# Side chains at the interface of a minibinder and a DUF1877 protein

A tryptophan in a loop, with its broad aromatic ring, is the landmark of this site on a DUF1877 family protein from Micropruina. Our 74-residue minibinder lays its first helix against that loop and the neighboring strands, while its second and fourth helices meet the target's C-terminal region.

Target sequence: MSFAVHFISAETAAAPHPLGDPVADLPDDEGDEDVEELTADEIAAWDGLHPRLVELLPAGAHDVSATPFARQLVHESTGMMVTWAHDDYEASVPFWSENATAELFDTLAAVTEAIEAATGRVGVDEISEARFLDHREQVQDTFAMMAAGFEQAMERQTVLGWLRSKFKR

Starting binder sequence: SYSRRIIRELQHNLLSVAKYGIEEALKRILDYVGENPVPKKNARWLIEELKKVYEETGDEDVKEVIKKFEEKYG

Every structure here is a computer model, and every effect on binding is predicted from those models rather than measured. Each mutant is made from the current lead, the best design so far, and compared with it.

## Around the target's N-terminus, tryptophans and strands

Q: Suppose we change binder glutamate 9 to arginine and glutamate 23 to arginine. What happens to binding?

A: Predicted binding decreases sharply. Binder Glu9 touches target Met1 and hydrogen-bonds to Ser2, while binder Glu23 only grazes target Thr158 and Val159. The mutant cannot be placed reliably. Reversing the charge near the target's N-terminus is a plausible cause, but the changes are not tested separately.

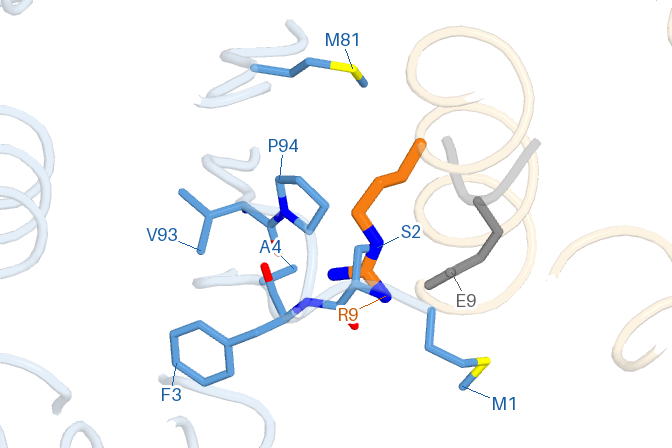
Glutamate 9 to arginine, overlaid on the earlier pose near target Met1 and Ser2, with the old side chain gray, the new one orange and target residues blue. Each close-up shows one of several predicted models, with close polar atoms joined by dashes; the text counts only contacts that most of the models share.

Q: Is the leucine 30 to tyrosine mutant a poorer binder than the current lead?

A: No, it is predicted to be about equivalent, and the lead stays. Binder Leu30 rests against target Trp162, Leu163 and Phe167, whereas tyrosine meets target Lys166. The position seems to tolerate another bulky, uncharged side chain.

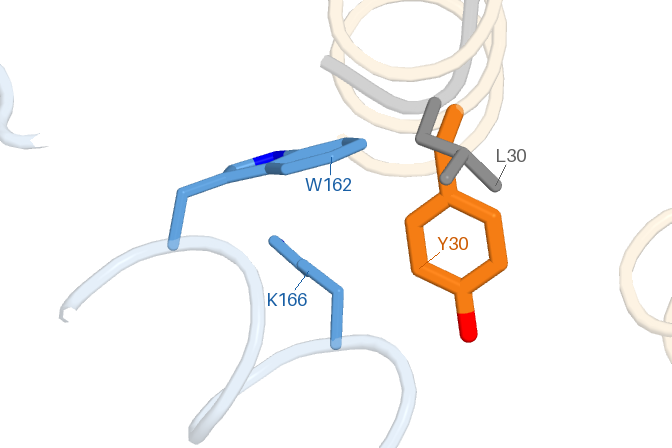
Leucine 30 to tyrosine beside target Trp162 and Lys166, with the old binder overlaid on the new pose.

Q: What does changing serine 16 to threonine do to the binder?

A: It impairs predicted binding. Binder Ser16 lies against target Trp96, and the mutant's placement is uncertain. Threonine keeps the hydroxyl but adds a methyl branch, which may crowd the ring.

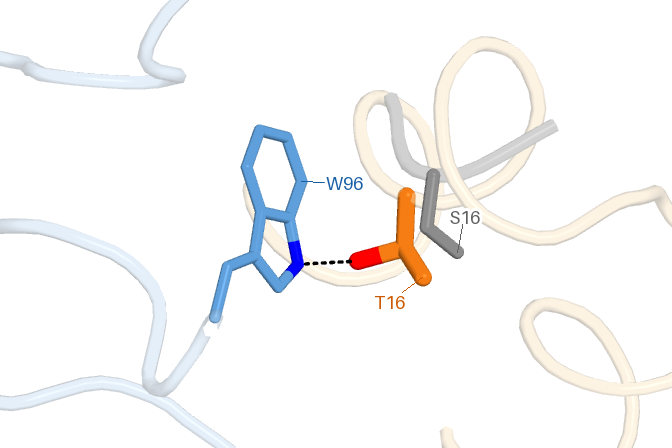
Serine 16 to threonine beside target Trp96.

Q: How does changing binder histidine 12 to tyrosine affect the interaction?

A: It greatly loosens the modelled interaction. His12 nestles against target Met81 and Pro94 and hydrogen-bonds to target Ser2, Ser92 and the Gly79 backbone. No dependable pose emerges with tyrosine, whose longer ring probably cannot reproduce that polar fit.

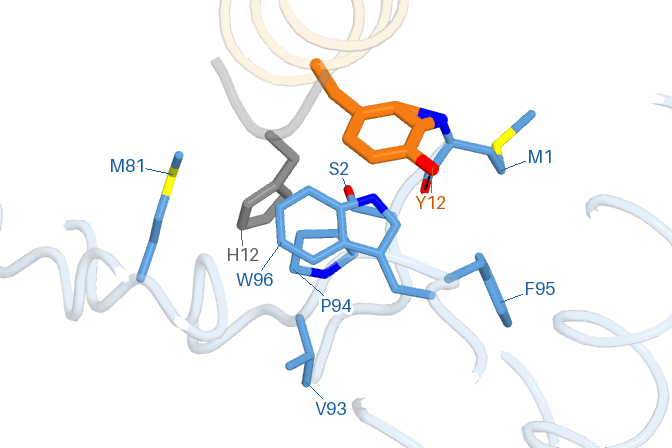
Histidine 12 to tyrosine among target Ser2, Met81 and Pro94.

## The flanks of the interface

Q: Could changing aspartate 61 to glutamine cost the binder some of its grip?

A: No, the predicted grip tightens, and this mutant becomes the current lead. Both side chains touch target Val159 from the binder's fourth helix. Removing a negative charge beside that hydrophobic residue may be what helps. Elsewhere, binder Glu9 gains a hydrogen bond to the backbone of target Met1.

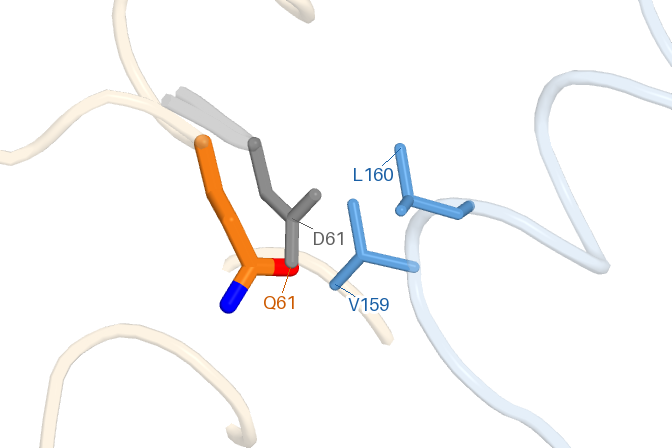
Aspartate 61 to glutamine beside target Val159 and Leu160.

Q: If we change binder proline 39 to methionine, what happens to binding?

A: Computed binding decreases steeply. Pro39 sits in a binder loop against target Pro27, and the mutant has no trustworthy placement. Proline restricts the backbone, so a flexible methionine may let the loop lose its shape.

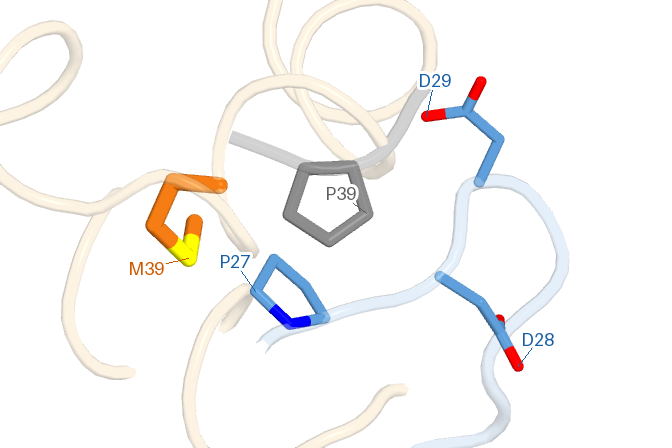
Proline 39 to methionine, overlaid on the earlier pose near target Pro27, Asp28 and Asp29.

## The face of the binder's first helix

Q: With Gln61 now in the binder, is the histidine 12 to tyrosine mutant poorer than the current lead?

A: Yes, it is predicted to be a far poorer binder. Histidine here hydrogen-bonds to target Ser92 and the Gly79 backbone, and tyrosine again leaves the pose unresolved. The gain on the fourth helix does not appear to compensate.

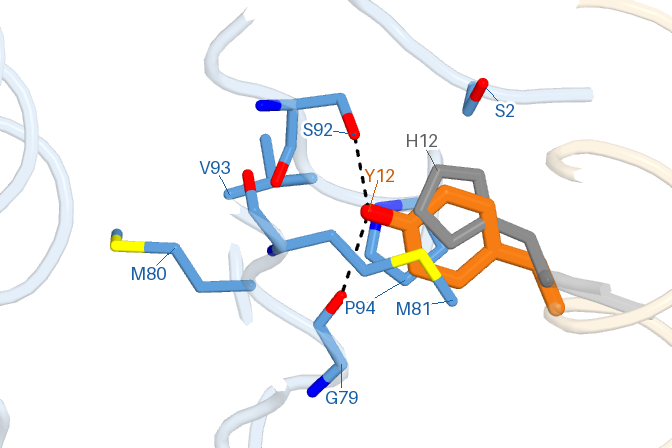
Histidine 12 to tyrosine among target Gly79, Met81, Ser92 and Pro94.

Q: What does changing binder arginine 8 to lysine do to binding?

A: It severely impairs predicted binding. Arg8 forms salt bridges with target Glu90 and Glu126 and a hydrogen bond with target Ser2. The lysine mutant finds no convincing pose despite keeping the charge. This suggests that the site needs arginine's reach and its flat guanidinium group, which donates hydrogen bonds in several directions.

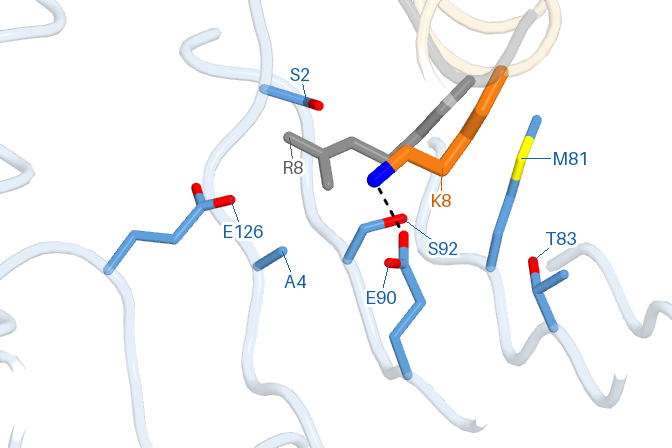
Arginine 8 to lysine near target Ser2, Glu90 and Glu126.

Q: What do the binder changes serine 16 to asparagine and lysine 68 to serine do to the interaction?

A: Together they are expected to loosen it greatly. In the lead, Ser16 meets target Trp96 and Lys68 lies along target Leu163; the mutant's arrangement is uncertain. Crowding at the tryptophan, loss of lysine's long carbon chain, or both could be responsible.

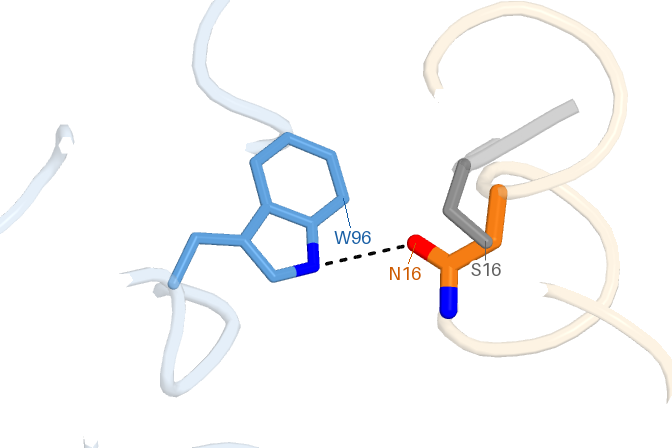
Serine 16 to asparagine beside target Trp96.

## The binder's second helix and the neighboring first helix

Q: Could changing aspartate 31 to tyrosine weaken the binder's grip?

A: No, the modelled grip tightens, and this mutant becomes the current lead, keeping Gln61. Binder Asp31 touches target Met154, whereas tyrosine reaches target Met1, Phe150 and Trp162. An aromatic ring probably suits this hydrophobic cluster better than a carboxylate, which is costly to withdraw from water. Binder Asn13 also gains a hydrogen bond to the backbone of target Met1.

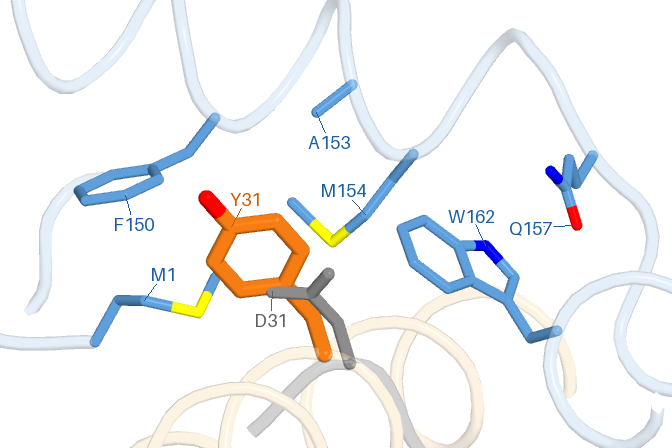
Aspartate 31 to tyrosine among target Met1, Phe150, Met154 and Trp162.

Q: Suppose we change binder histidine 12 to phenylalanine and lysine 68 to isoleucine. What happens to binding?

A: Predicted binding falls a long way. Phe12 keeps histidine's neighbors but cannot hydrogen-bond to target Ser2, Ser92 or Gly79. Ile68 still meets target Leu163 and adds target Arg169. The missing hydrogen bonds are the likelier cause, though this pairing cannot prove it.

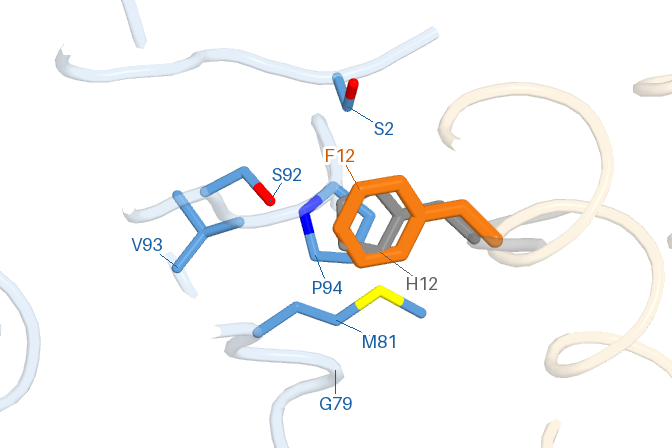
Histidine 12 to phenylalanine among target Ser2, Gly79, Met81 and Ser92.

Q: Is the serine 16 to tryptophan mutant a poorer binder than the current lead?

A: Yes, a much poorer one by prediction. In this lead, binder Ser16 only brushes target Trp96. The new ring makes fuller contact there, but binder Arg8 loses touch with target Ala4, and binder His12 no longer presses against target Ser92. Added bulk may disturb the seating of the helix.

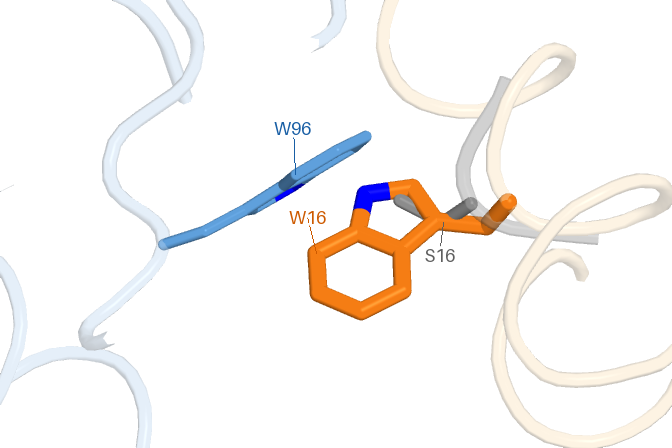
Serine 16 to tryptophan beside target Trp96.

Q: What do the changes serine 3 to alanine and leucine 30 to arginine do to the binder?

A: They strongly impair computed binding. Binder Ser3 has no lasting target contact, and alanine merely skims target Asp32. Arg30 gives up leucine's contacts with target Trp162, Leu163 and Phe167, and the binder shifts position. A charge facing that hydrophobic patch is the more plausible cause, although neither change is isolated.

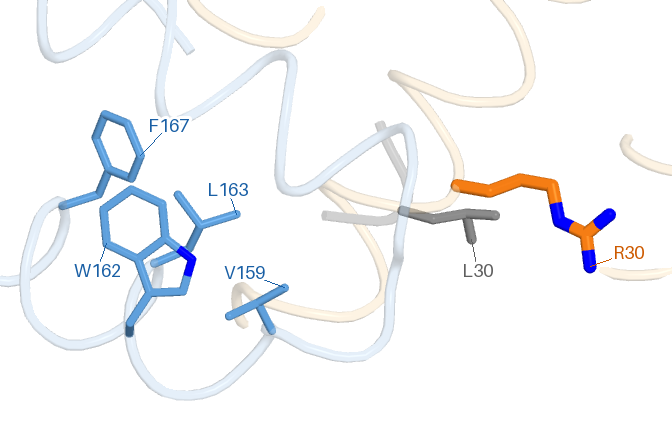
Leucine 30 to arginine near target Val159, Trp162, Leu163 and Phe167.

Q: How does changing binder arginine 28 to phenylalanine affect the interaction?

A: It loosens the predicted interaction drastically. Arg28 lies against target Met1 and Met154, and the mutant cannot be positioned with confidence. Methionines usually welcome aromatic rings, so these contacts do not explain the result.

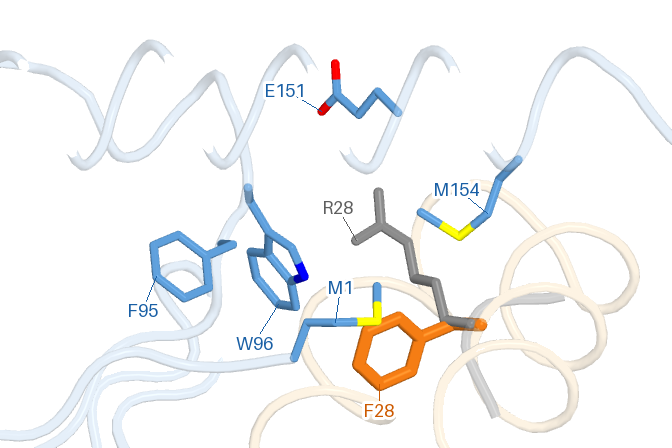
Arginine 28 to phenylalanine, overlaid on the earlier pose near target Met1, Glu151 and Met154.

Q: Could changing serine 16 to lysine cost the binder some grip?

A: Yes, the predicted grip loosens greatly. Serine makes only light contact with target Trp96, and lysine yields no reliable pose, even with target Glu98 nearby. Limited room would account for all the replacements tried here.

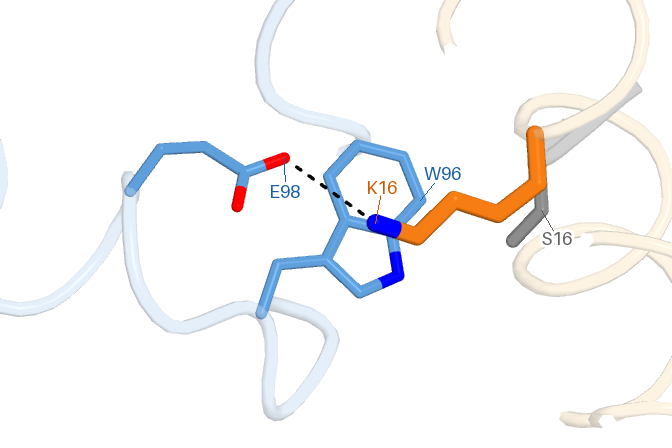
Serine 16 to lysine near target Trp96 and Glu98.

Q: If we change binder histidine 12 to leucine and lysine 72 to arginine, what happens to binding?

A: Modelled binding decreases sharply. Leu12 touches target Gly79, Met81 and Pro94 but loses histidine's hydrogen bonds. Arg72 meets target Phe167 as lysine does, so suspicion falls mainly on binder position 12.

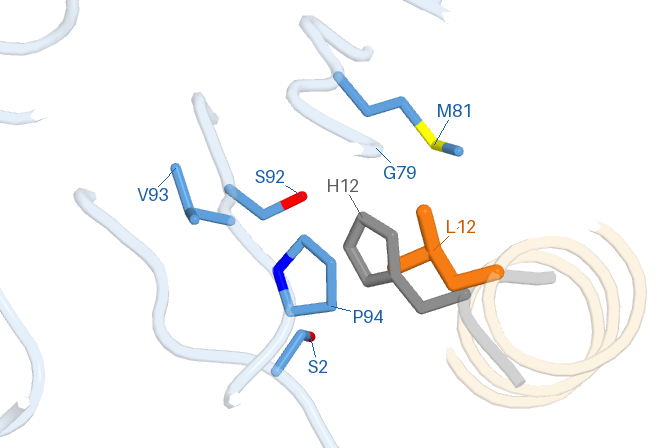
Histidine 12 to leucine among target Gly79, Met81, Ser92 and Pro94.

## Nonpolar patches on the target

Q: Is the mutant combining tyrosine 32 to phenylalanine and glutamine 61 to isoleucine a poorer binder than the current lead?

A: No, it is predicted to be a better binder, and it becomes the current lead. Binder Tyr32 hardly reaches target Met1, while phenylalanine settles against it. Binder Ile61 keeps the contact with target Val159 and adds Leu160. Both changes remove polar groups beside hydrophobic residues, but neither can be credited alone.

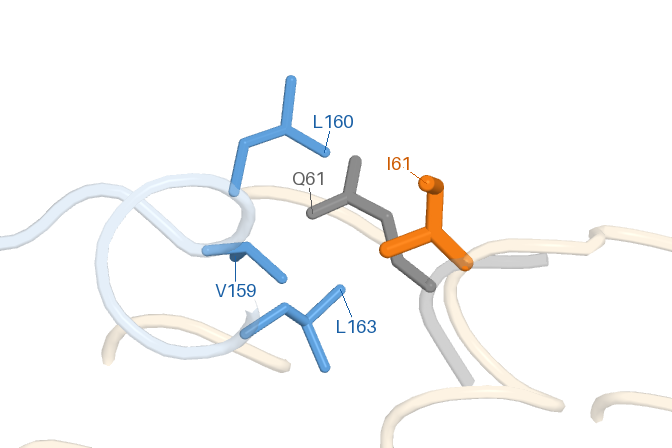
Glutamine 61 to isoleucine near target Val159, Leu160 and Leu163.

Q: What does changing binder leucine 15 to serine do to binding?

A: It impairs predicted binding. Leu15 fits against target Val74, Gly79 and Trp96, while serine retains only a glancing contact with Trp96. Binder His12 also loses its hydrogen bond to target Ser2. The small polar side chain probably leaves a hydrophobic space unfilled.

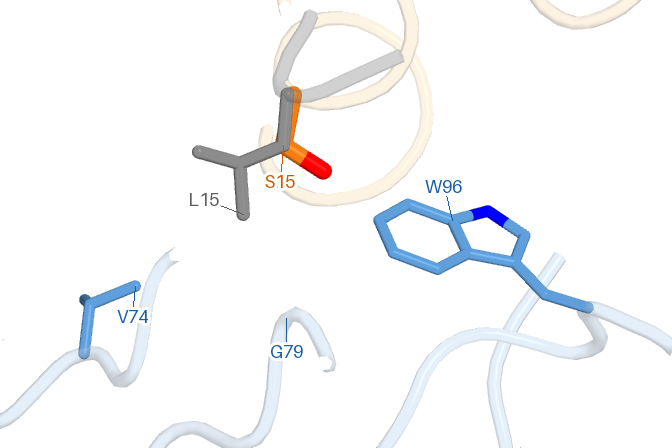
Leucine 15 to serine near target Val74, Gly79 and Trp96.

## The whole interface

The best design of the series differs from the start by aspartate 31 to tyrosine, tyrosine 32 to phenylalanine and aspartate 61 to isoleucine. It is predicted to bind far better than the start, with a confidently modelled interface.

Final binder sequence: SYSRRIIRELQHNLLSVAKYGIEEALKRILYFVGENPVPKKNARWLIEELKKVYEETGDEIVKEVIKKFEEKYG

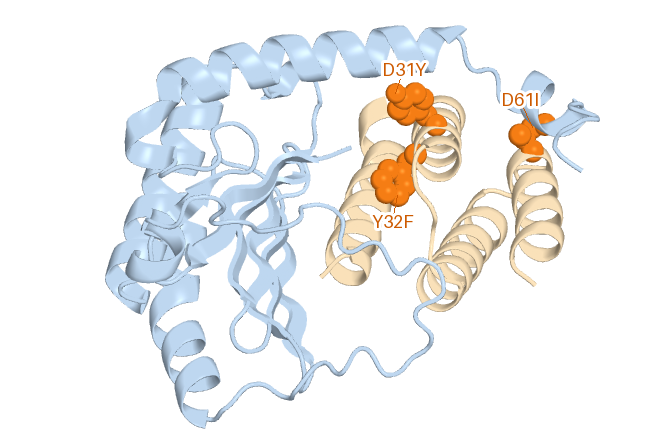
The final complex, with the target pale blue, the binder pale orange and the side chains that differ from the start as orange spheres.

On the binder's first helix, the predictions favor a precise polar fit: Arg8 for target Glu90 and Glu126, His12 for the pocket around target Ser2, Gly79 and Ser92, and probably Glu9 for the target's N-terminus. Beside target Trp96, they favor hydrophobic leucine at binder position 15 and small serine at 16.

On the second and fourth helices, they favor largely nonpolar side chains: leucine or tyrosine at 30, an aromatic ring at 31 for target Met1 and Phe150, and an uncharged residue at 61 for target Val159. Binder Ile61 paired with Phe32 fares best.

The predictions argue against replacing binder His12 with a hydrophobic or larger aromatic residue, swapping Arg8 for lysine, enlarging Ser16, shrinking Leu15 to serine or, less certainly, putting a charge at 30. They also favor keeping binder Arg28 and Pro39, where a more hydrophobic replacement is predicted to bind far worse.